Changing a nanobody against an NGN domain-containing protein

The target is an NGN domain-containing protein from Bacteroidales: MKLKEERAIQSEKLSWYAVYTAPRAEKKVSERFSDVGIEHYLALQKVKRRWSDRIKEVLIPVVNGYIFVHIQDKDFEKVTKIYGAIAFVREGGRPVAIPDCQIENLRLMVEGADEPIEFSVEDFARGESVTITKGPLTGMMGELVEVKGKHKVLIRLERFGSAITTVPVSFIEKVL

The starting nanobody, numbered sequentially along its chain: EVQLVESGGGLVQAGGSLRLSCVASGITISGDQMAWYRQPPGNERDWVATILPFATLYADSVKGRFTVSRDNAKNTLYLQMNSLEPEDTATYYCWDSSEDIWGQGTLVTVSS

Co-folded model of the target and the binder:
């Protein structure tokens, strides 16, 4: 039973890809993906913004201008036929597959972070591999880095940059 | 106060070129999704071009003729428009994703 279902999933091989959207269309594109049965993830966080005259809460993408889709290679055209889905992120002329663990870690970070999530396109040196063992981010894997003298946990998103948040050091354990 | 201010519009003959600028104040545009839109007379506002940190995207009607770019140090977005056609006549607006804000627009008129 378990082997049959797992092998069926492997034989259809789904991978995560990033899709550029038309600006201000992310939520509508997400709804259209849902309507046609395309599995996808739009990572949004609530943040406070400082305007010149006040502080306002807004809902912004963690990774600007993208929706992630979980599809078979044969479905690339199905995705780009959706109104507002502009193009896949490519490298060397081919859509870039994103490791499943990176999407799962991003989902965990977005759902569980108590601190703002910073997204950086900076090329961070490899930090020590860690896992979070306490608090709402339990089970997340990432890298321990220092940013402006503070310890933070970073998850990499292939070809896009890194999502970074603050986690108490006592919640963190090394991974060999 | 958050503002986007477009400039560089004007009257130009078909086949000519213009460069539009959009200067941001009150926000930092680095890392933002930004875009140019245009509104032809009597019509709805249409998407023209988008810039992201490592990517640019264009509407089919302007591909190969228009180039979007950004100078983060000057907090400024640009649109280089080449091989202009009368159909490019519109008010051009700058947009920034972080606050979903628009500039006042700059008019481009392309004469045949």

All structures and binding outcomes here are computer predictions, not measurements.

The first variant is L52T+W95I. The binder's Leu52, in CDR2, rests against the target's Tyr20, and its Trp95, in CDR3, against the target's Pro23 and Arg24. The pair is predicted to reduce affinity, so the starting design remains the parent, the best so far on which each variant is built. The model cannot place the variant reliably. Both changes remove hydrophobic surface, and either could be responsible.

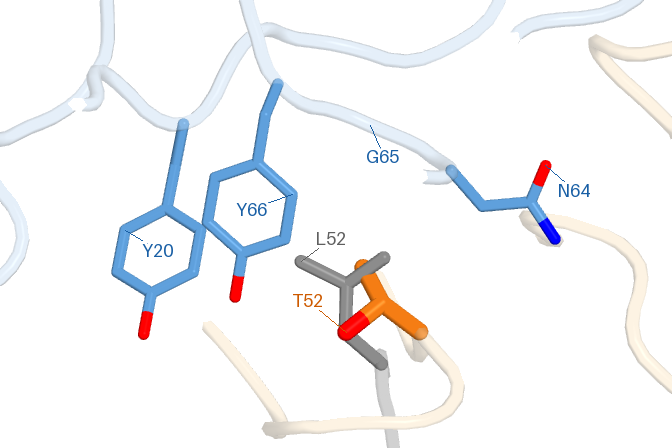
L52T near the target's Tyr20 and Tyr66, with the old side chain gray, the new one orange and target residues blue. Dashes in these pictures mark polar contacts in a single prediction; the text counts only contacts that most of the models share.

In G31N+F54R, the binder's Gly31 in CDR1 has no lasting contact, while Phe54 in CDR2 lies against the target's Val121. The changes seem to help predicted binding, and this variant becomes the parent. Asn31 only grazes Val121, but Arg54 hydrogen-bonds to its backbone. That bond is a plausible source of the gain, though Asn31 may contribute.

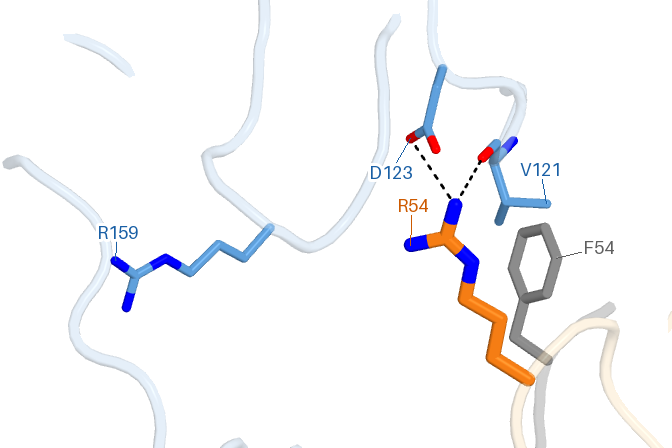
F54R beside the target's Val121, Asp123 and Arg159.

R54T replaces that arginine, the binder's link to the target's Val121 backbone. This binder is expected to grip the target less well, and Arg54 stays. Threonine still touches Val121 but makes no hydrogen bond, probably because it is too short. This single change supports a real role for the arginine.

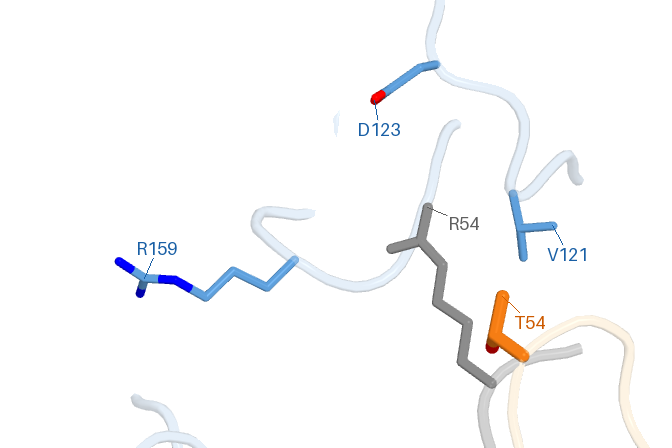
R54T with the target's Val121, Asp123 and Arg159.

Q33I alters a CDR1 glutamine that lies against the target's Pro23 and Asn64. It is predicted to lower affinity and is dropped. No dependable pose emerges. A branched, wholly nonpolar side chain may suit the neighborhood of Asn64 less than a flexible amide does.

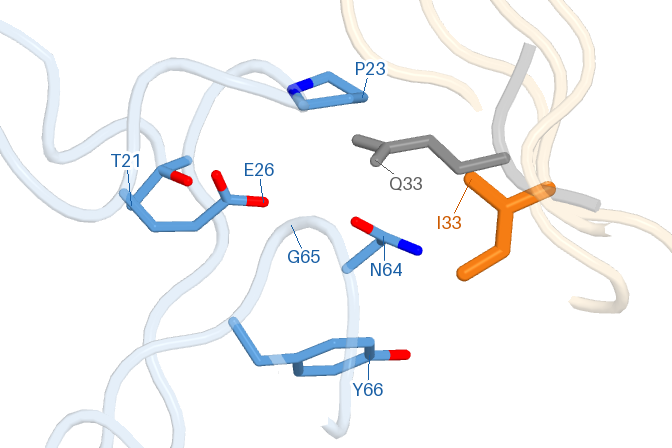
Q33I near the target's Pro23, Glu26 and Asn64.

L52N+R54I changes the binder's leucine on the target's Tyr20 and its arginine bonded to the target's Val121. In the model this hurts binding badly, and the parent stands. The variant's position on the target is uncertain. Asparagine offers an aromatic ring less nonpolar surface, and isoleucine's side chain cannot hydrogen-bond, so both may cost something.

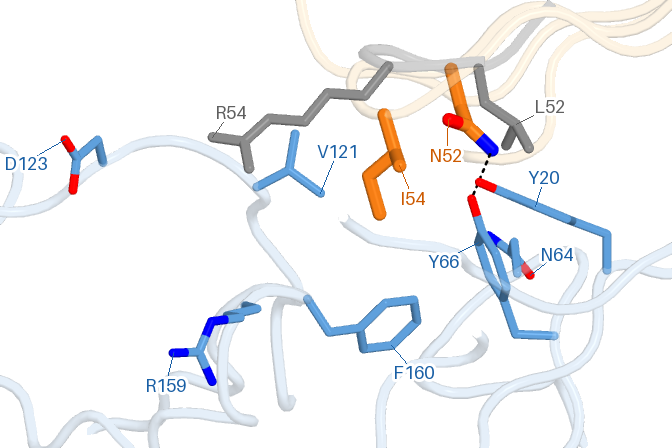
L52N+R54I with the target's Tyr20, Tyr66, Val121 and Arg159.

R54V again replaces the arginine that reaches the target's Val121 backbone. The predicted grip is weaker, and the change is not kept. The model settles on no clear pose. Together with threonine, valine suggests that a short branched side chain cannot stand in for a long hydrogen-bond donor.

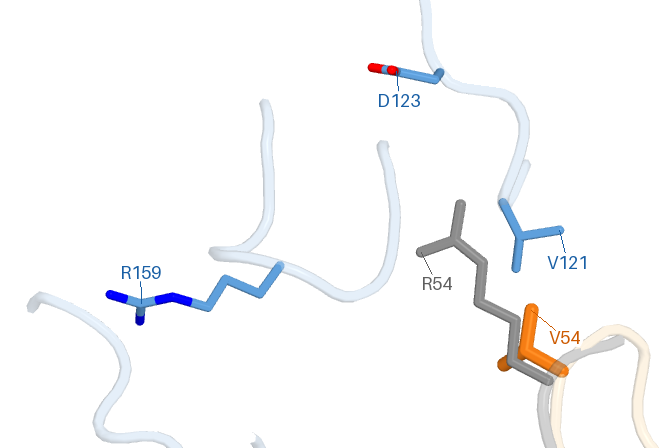
R54V beside the target's Val121, Asp123 and Arg159.

In A55M+W95Y, the binder's Ala55 in CDR2 touches the target's Tyr20, and Trp95 covers the target's Pro23 and Arg24. Computed affinity falls sharply, leaving the parent in place. There is no trustworthy pose to inspect. Methionine may crowd Tyr20, or tyrosine may cover less than tryptophan's double ring.

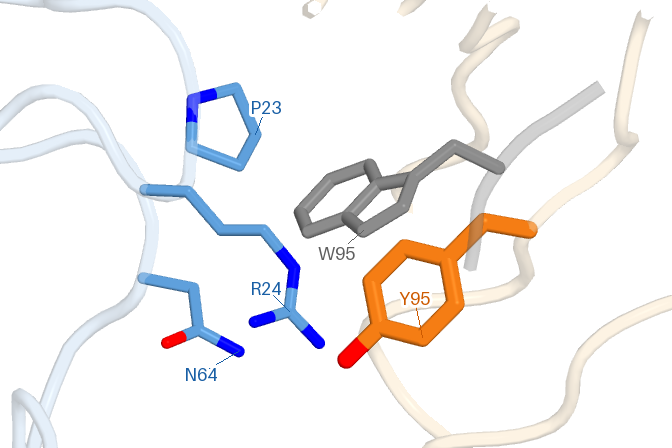
W95Y with the target's Pro23, Arg24 and Asn64.

L52V+S97D changes the binder's Leu52, on the target's Tyr20, and Ser97 in CDR3, which just brushes the target's Asn64. The pair seems to hurt predicted binding and is set aside. Val52 still meets Tyr20, and Asp97 sits against Asn64 and hydrogen-bonds to it. However, the binder's Gln33 loses the target's Pro23, and Trp95 loses Arg24. The new bond may come at the price of a shifted fit.

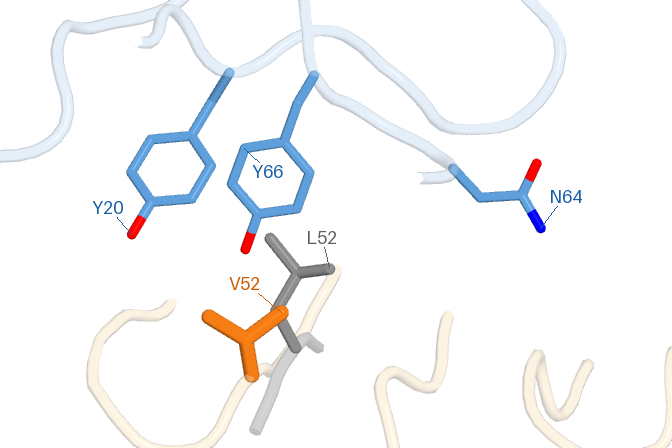
L52V near the target's Tyr20, Asn64 and Tyr66.

L52D+L57N replaces two CDR2 leucines that both lean on the target's Tyr20. This binder is expected to hold the target less firmly, so both leucines stay. Its placement is unresolved. Polar groups pay to shed water and probably gain little against the ring, though the two effects cannot be separated.

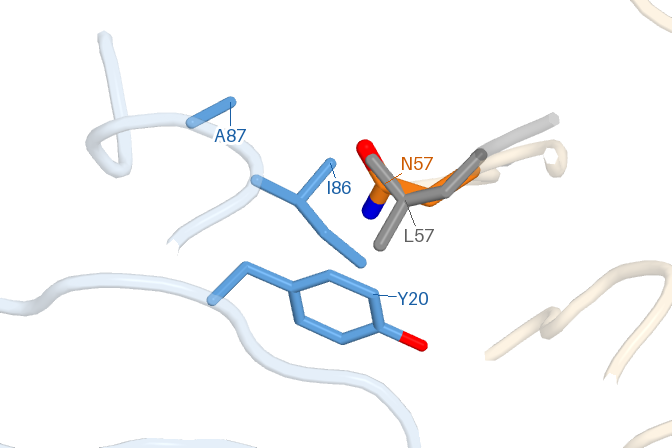
L57N with the target's Tyr20, Ile86 and Ala87.

In Y58A+S97A, the binder's Tyr58 in CDR2 has no consistent contact, and Ser97 lightly touches the target's Asn64. The changes are predicted to enhance affinity and are carried into a new parent. Ala58 likewise makes no steady contact, Ala97 settles against Asn64, and the binder's framework Tyr37 gains contact with the target's Arg24. Closer seating could explain the gain, but neither alanine can be credited alone.

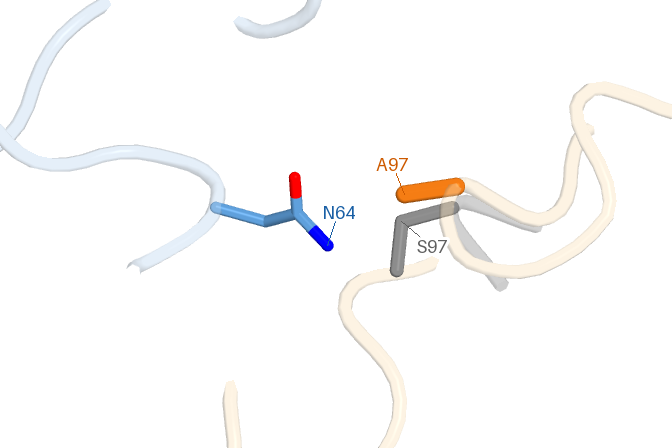
S97A beside the target's Asn64.

N31F+W95E changes the binder's Asn31, at the fringe of the target's Val121, and Trp95, on the target's Pro23 and Arg24. Modelled binding suffers greatly, and the variant is discarded. No reliable pose is found. Glutamate might seem a natural partner for Arg24, but it gives up the broad ring surface. Phe31 may also interfere.

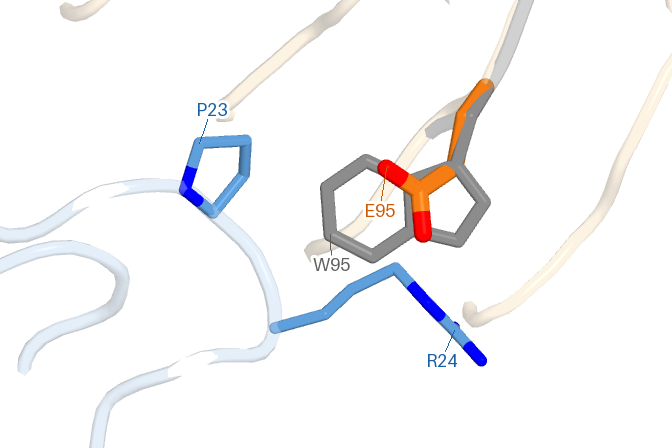
W95E with the target's Pro23 and Arg24, the variant overlaid on the parent's pose.

In P53A+A55Q, the binder's Pro53 rests on the target's Val121 and Ala55 on the target's Tyr20. The expected grip is much weaker, so the parent is unchanged. The model cannot say how this variant sits. Losing proline may loosen CDR2, and glutamine, like methionine earlier, may be too large at position 55.

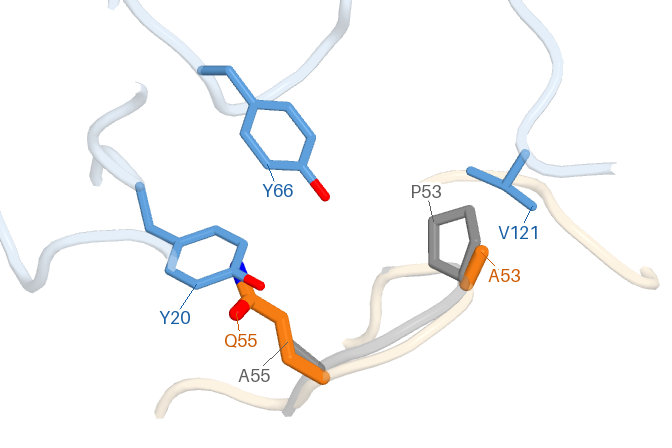
P53A+A55Q with the target's Tyr20, Tyr66 and Val121, the variant overlaid on the parent's pose.

T50A trims a CDR2 threonine that touches the target's Pro23. Predicted affinity rises, and this variant becomes the parent. Ala50 keeps the Pro23 contact, and the binder's Leu52 now also reaches the target's Gly65. The gain belongs to this one change. The smaller side chain probably lets the surfaces close up, with no hydroxyl to bury against proline.

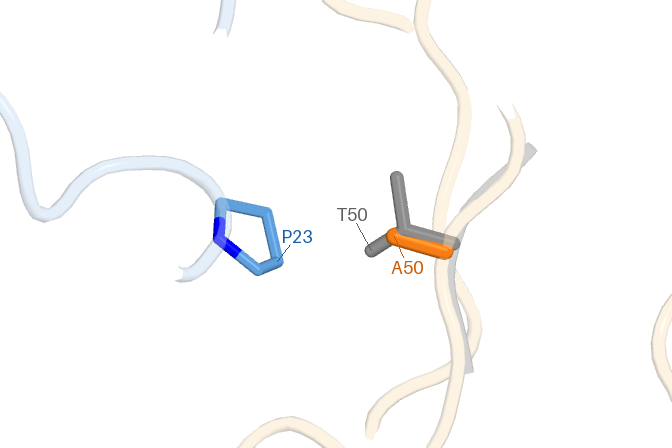
T50A beside the target's Pro23.

L52R+D100Q changes the binder's Leu52, now nestled against the target's Tyr20, Gly65 and Tyr66, and Asp100 in CDR3, which forms a salt bridge with the target's Arg24. The pair appears very damaging to predicted binding and is rejected. Arg52 hydrogen-bonds to the backbone of the target's Thr21 and Gly65 and still touches Gly65 and Tyr66, but leaves Tyr20. Gln100 meets the target's Ile60 instead of Arg24. The binder's Trp47 also loses the target's Ile86, and Trp95 loses Pro23. The new bonds evidently do not repay the lost packing and charge pairing.

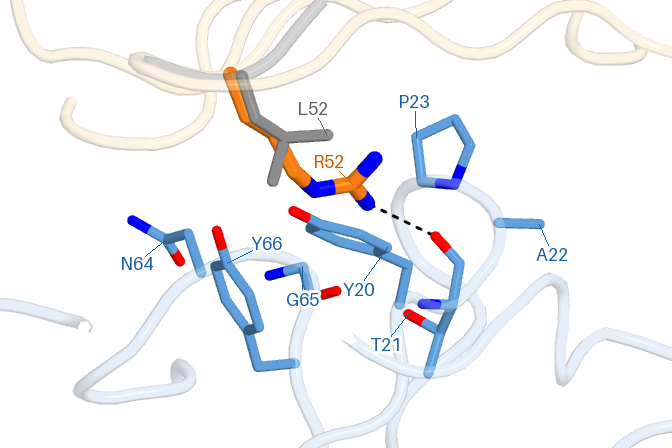
L52R among the target's Tyr20, Thr21, Gly65 and Tyr66.

In L52N+A97Q, the binder's Leu52 starts against the target's Tyr20, Gly65 and Tyr66, and Ala97 against the target's Asn64. The binder is predicted to grip far less well, and the parent is retained. Asn52 only skims Tyr20, Asn64 and Gly65. Gln97 lies against Asn64 and hydrogen-bonds to it, and adds a backbone hydrogen bond to the target's Arg49. Poorer packing at position 52 may outweigh these bonds, although the larger residue at 97 could itself be a burden.

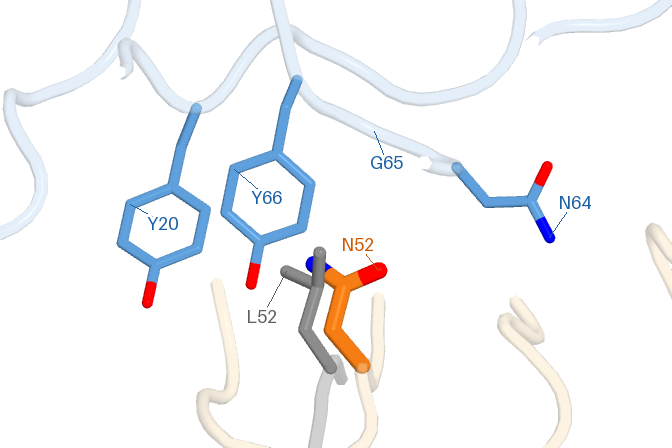
L52N with the target's Tyr20, Asn64, Gly65 and Tyr66.

R54W+L57I changes the binder's Arg54, which in this parent bonds to the backbone of the target's Val121 and Arg159, and Leu57, which touches the target's Tyr20 and Ile86. The computed loss of affinity is large, and neither change is kept. The pose is uncertain. Tryptophan probably cannot reproduce arginine's bonds, and isoleucine's different branching may also fit poorly.

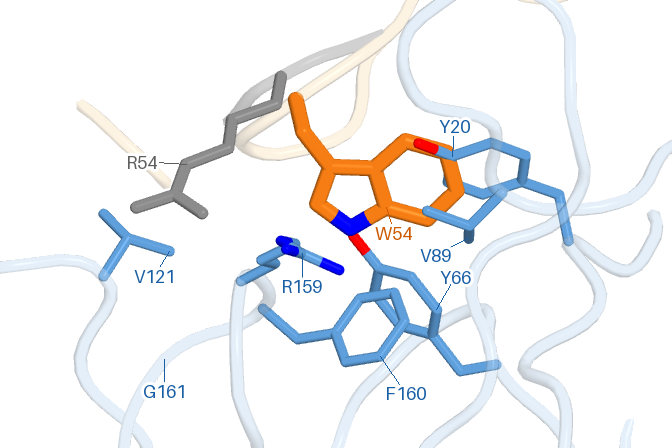
R54W near the target's Val121, Arg159 and Phe160, the variant overlaid on the parent's pose.

In A35E+L52I, the binder's Ala35 in CDR1 sits on the target's Pro23, and Leu52 on the target's Tyr20, Gly65 and Tyr66. The changes seem to hurt predicted binding severely and are abandoned. The binder adopts a different pose, with Glu35 hydrogen-bonded to Tyr20 and Ile52 against the target's Val121 and Phe160. A charged side chain may not fit where alanine met Pro23, but isoleucine's share is unknown.

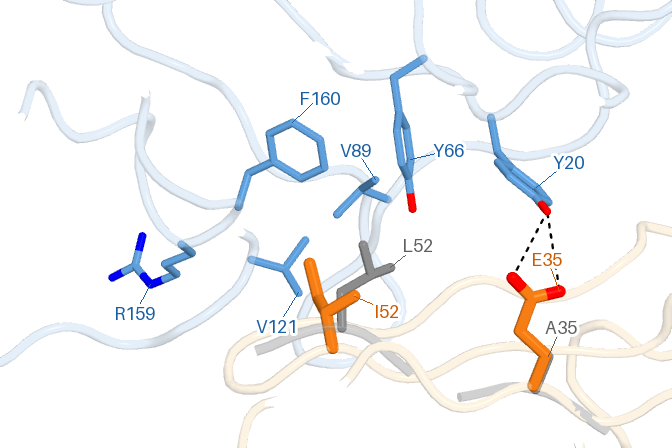
A35E+L52I with the target's Tyr20, Val121 and Phe160, the parent overlaid on the variant's pose.

W95L replaces the binder's tryptophan on the target's Pro23 and Arg24. The modelled grip is much weaker, and Trp95 stays. No convincing pose remains. This change isolates the position and suggests that hydrophobicity is not enough: a large, flat ring seems needed, consistent with the variants carrying isoleucine, tyrosine or glutamate here.

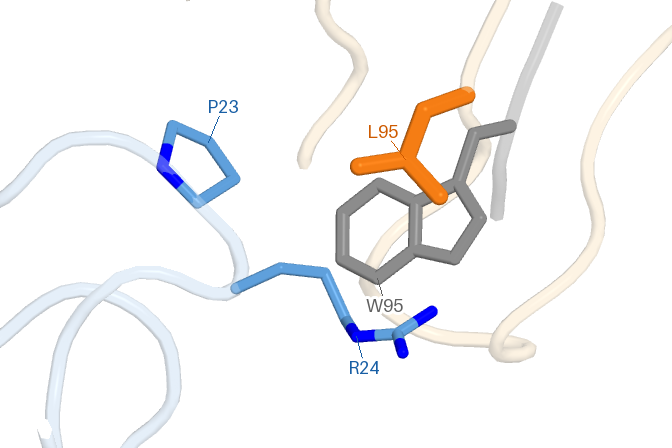
W95L beside the target's Pro23 and Arg24.

The best design overall is G31N+T50A+F54R+Y58A+S97A, which has a confidently modelled interface and is predicted to bind far better than the start: EVQLVESGGGLVQAGGSLRLSCVASGITISNDQMAWYRQPPGNERDWVAAILPRATLAADSVKGRFTVSRDNAKNTLYLQMNSLEPEDTATYYCWDASEDIWGQGTLVTVSS

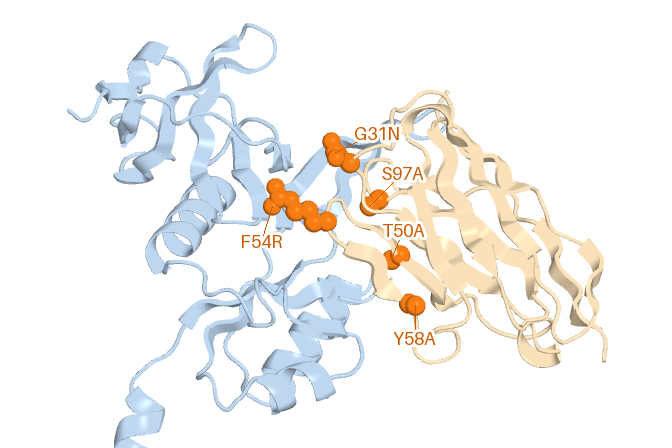
The whole final complex, with the target pale blue, the binder pale orange and side chains that differ from the start as orange spheres.

The predictions favor a binder that closely surrounds the target's Pro23 and Arg24. Small residues at binder positions 35 and 50 meet Pro23, alongside the aromatic Tyr37, Trp47 and Trp95, with Tyr37 also bonding to its backbone. Arg24 is covered by Tyr37, Trp95 and Trp102 and paired with the acidic Asp100. The target's Tyr20 favors nonpolar neighbors: leucines at binder positions 52 and 57 and alanine at 55. Beside the target's Val121, the favored arrangement is the binder's Pro53 followed by Arg54, a long donor that reaches the backbone of Val121 and Arg159. The binder's Gln33 and Ala97 rest on the target's Asn64, and Ser98 makes a backbone hydrogen bond to the target's Arg49.

The predictions argue against shrinking the binder's Trp95, shortening Arg54 or putting isoleucine at 33. They also discourage replacing Leu52 or enlarging Ala35 and Ala55, although that evidence comes only from paired changes. Above all, they disfavor adding hydrogen bonds at the expense of the packing around the target's Tyr20, Pro23 and Arg24.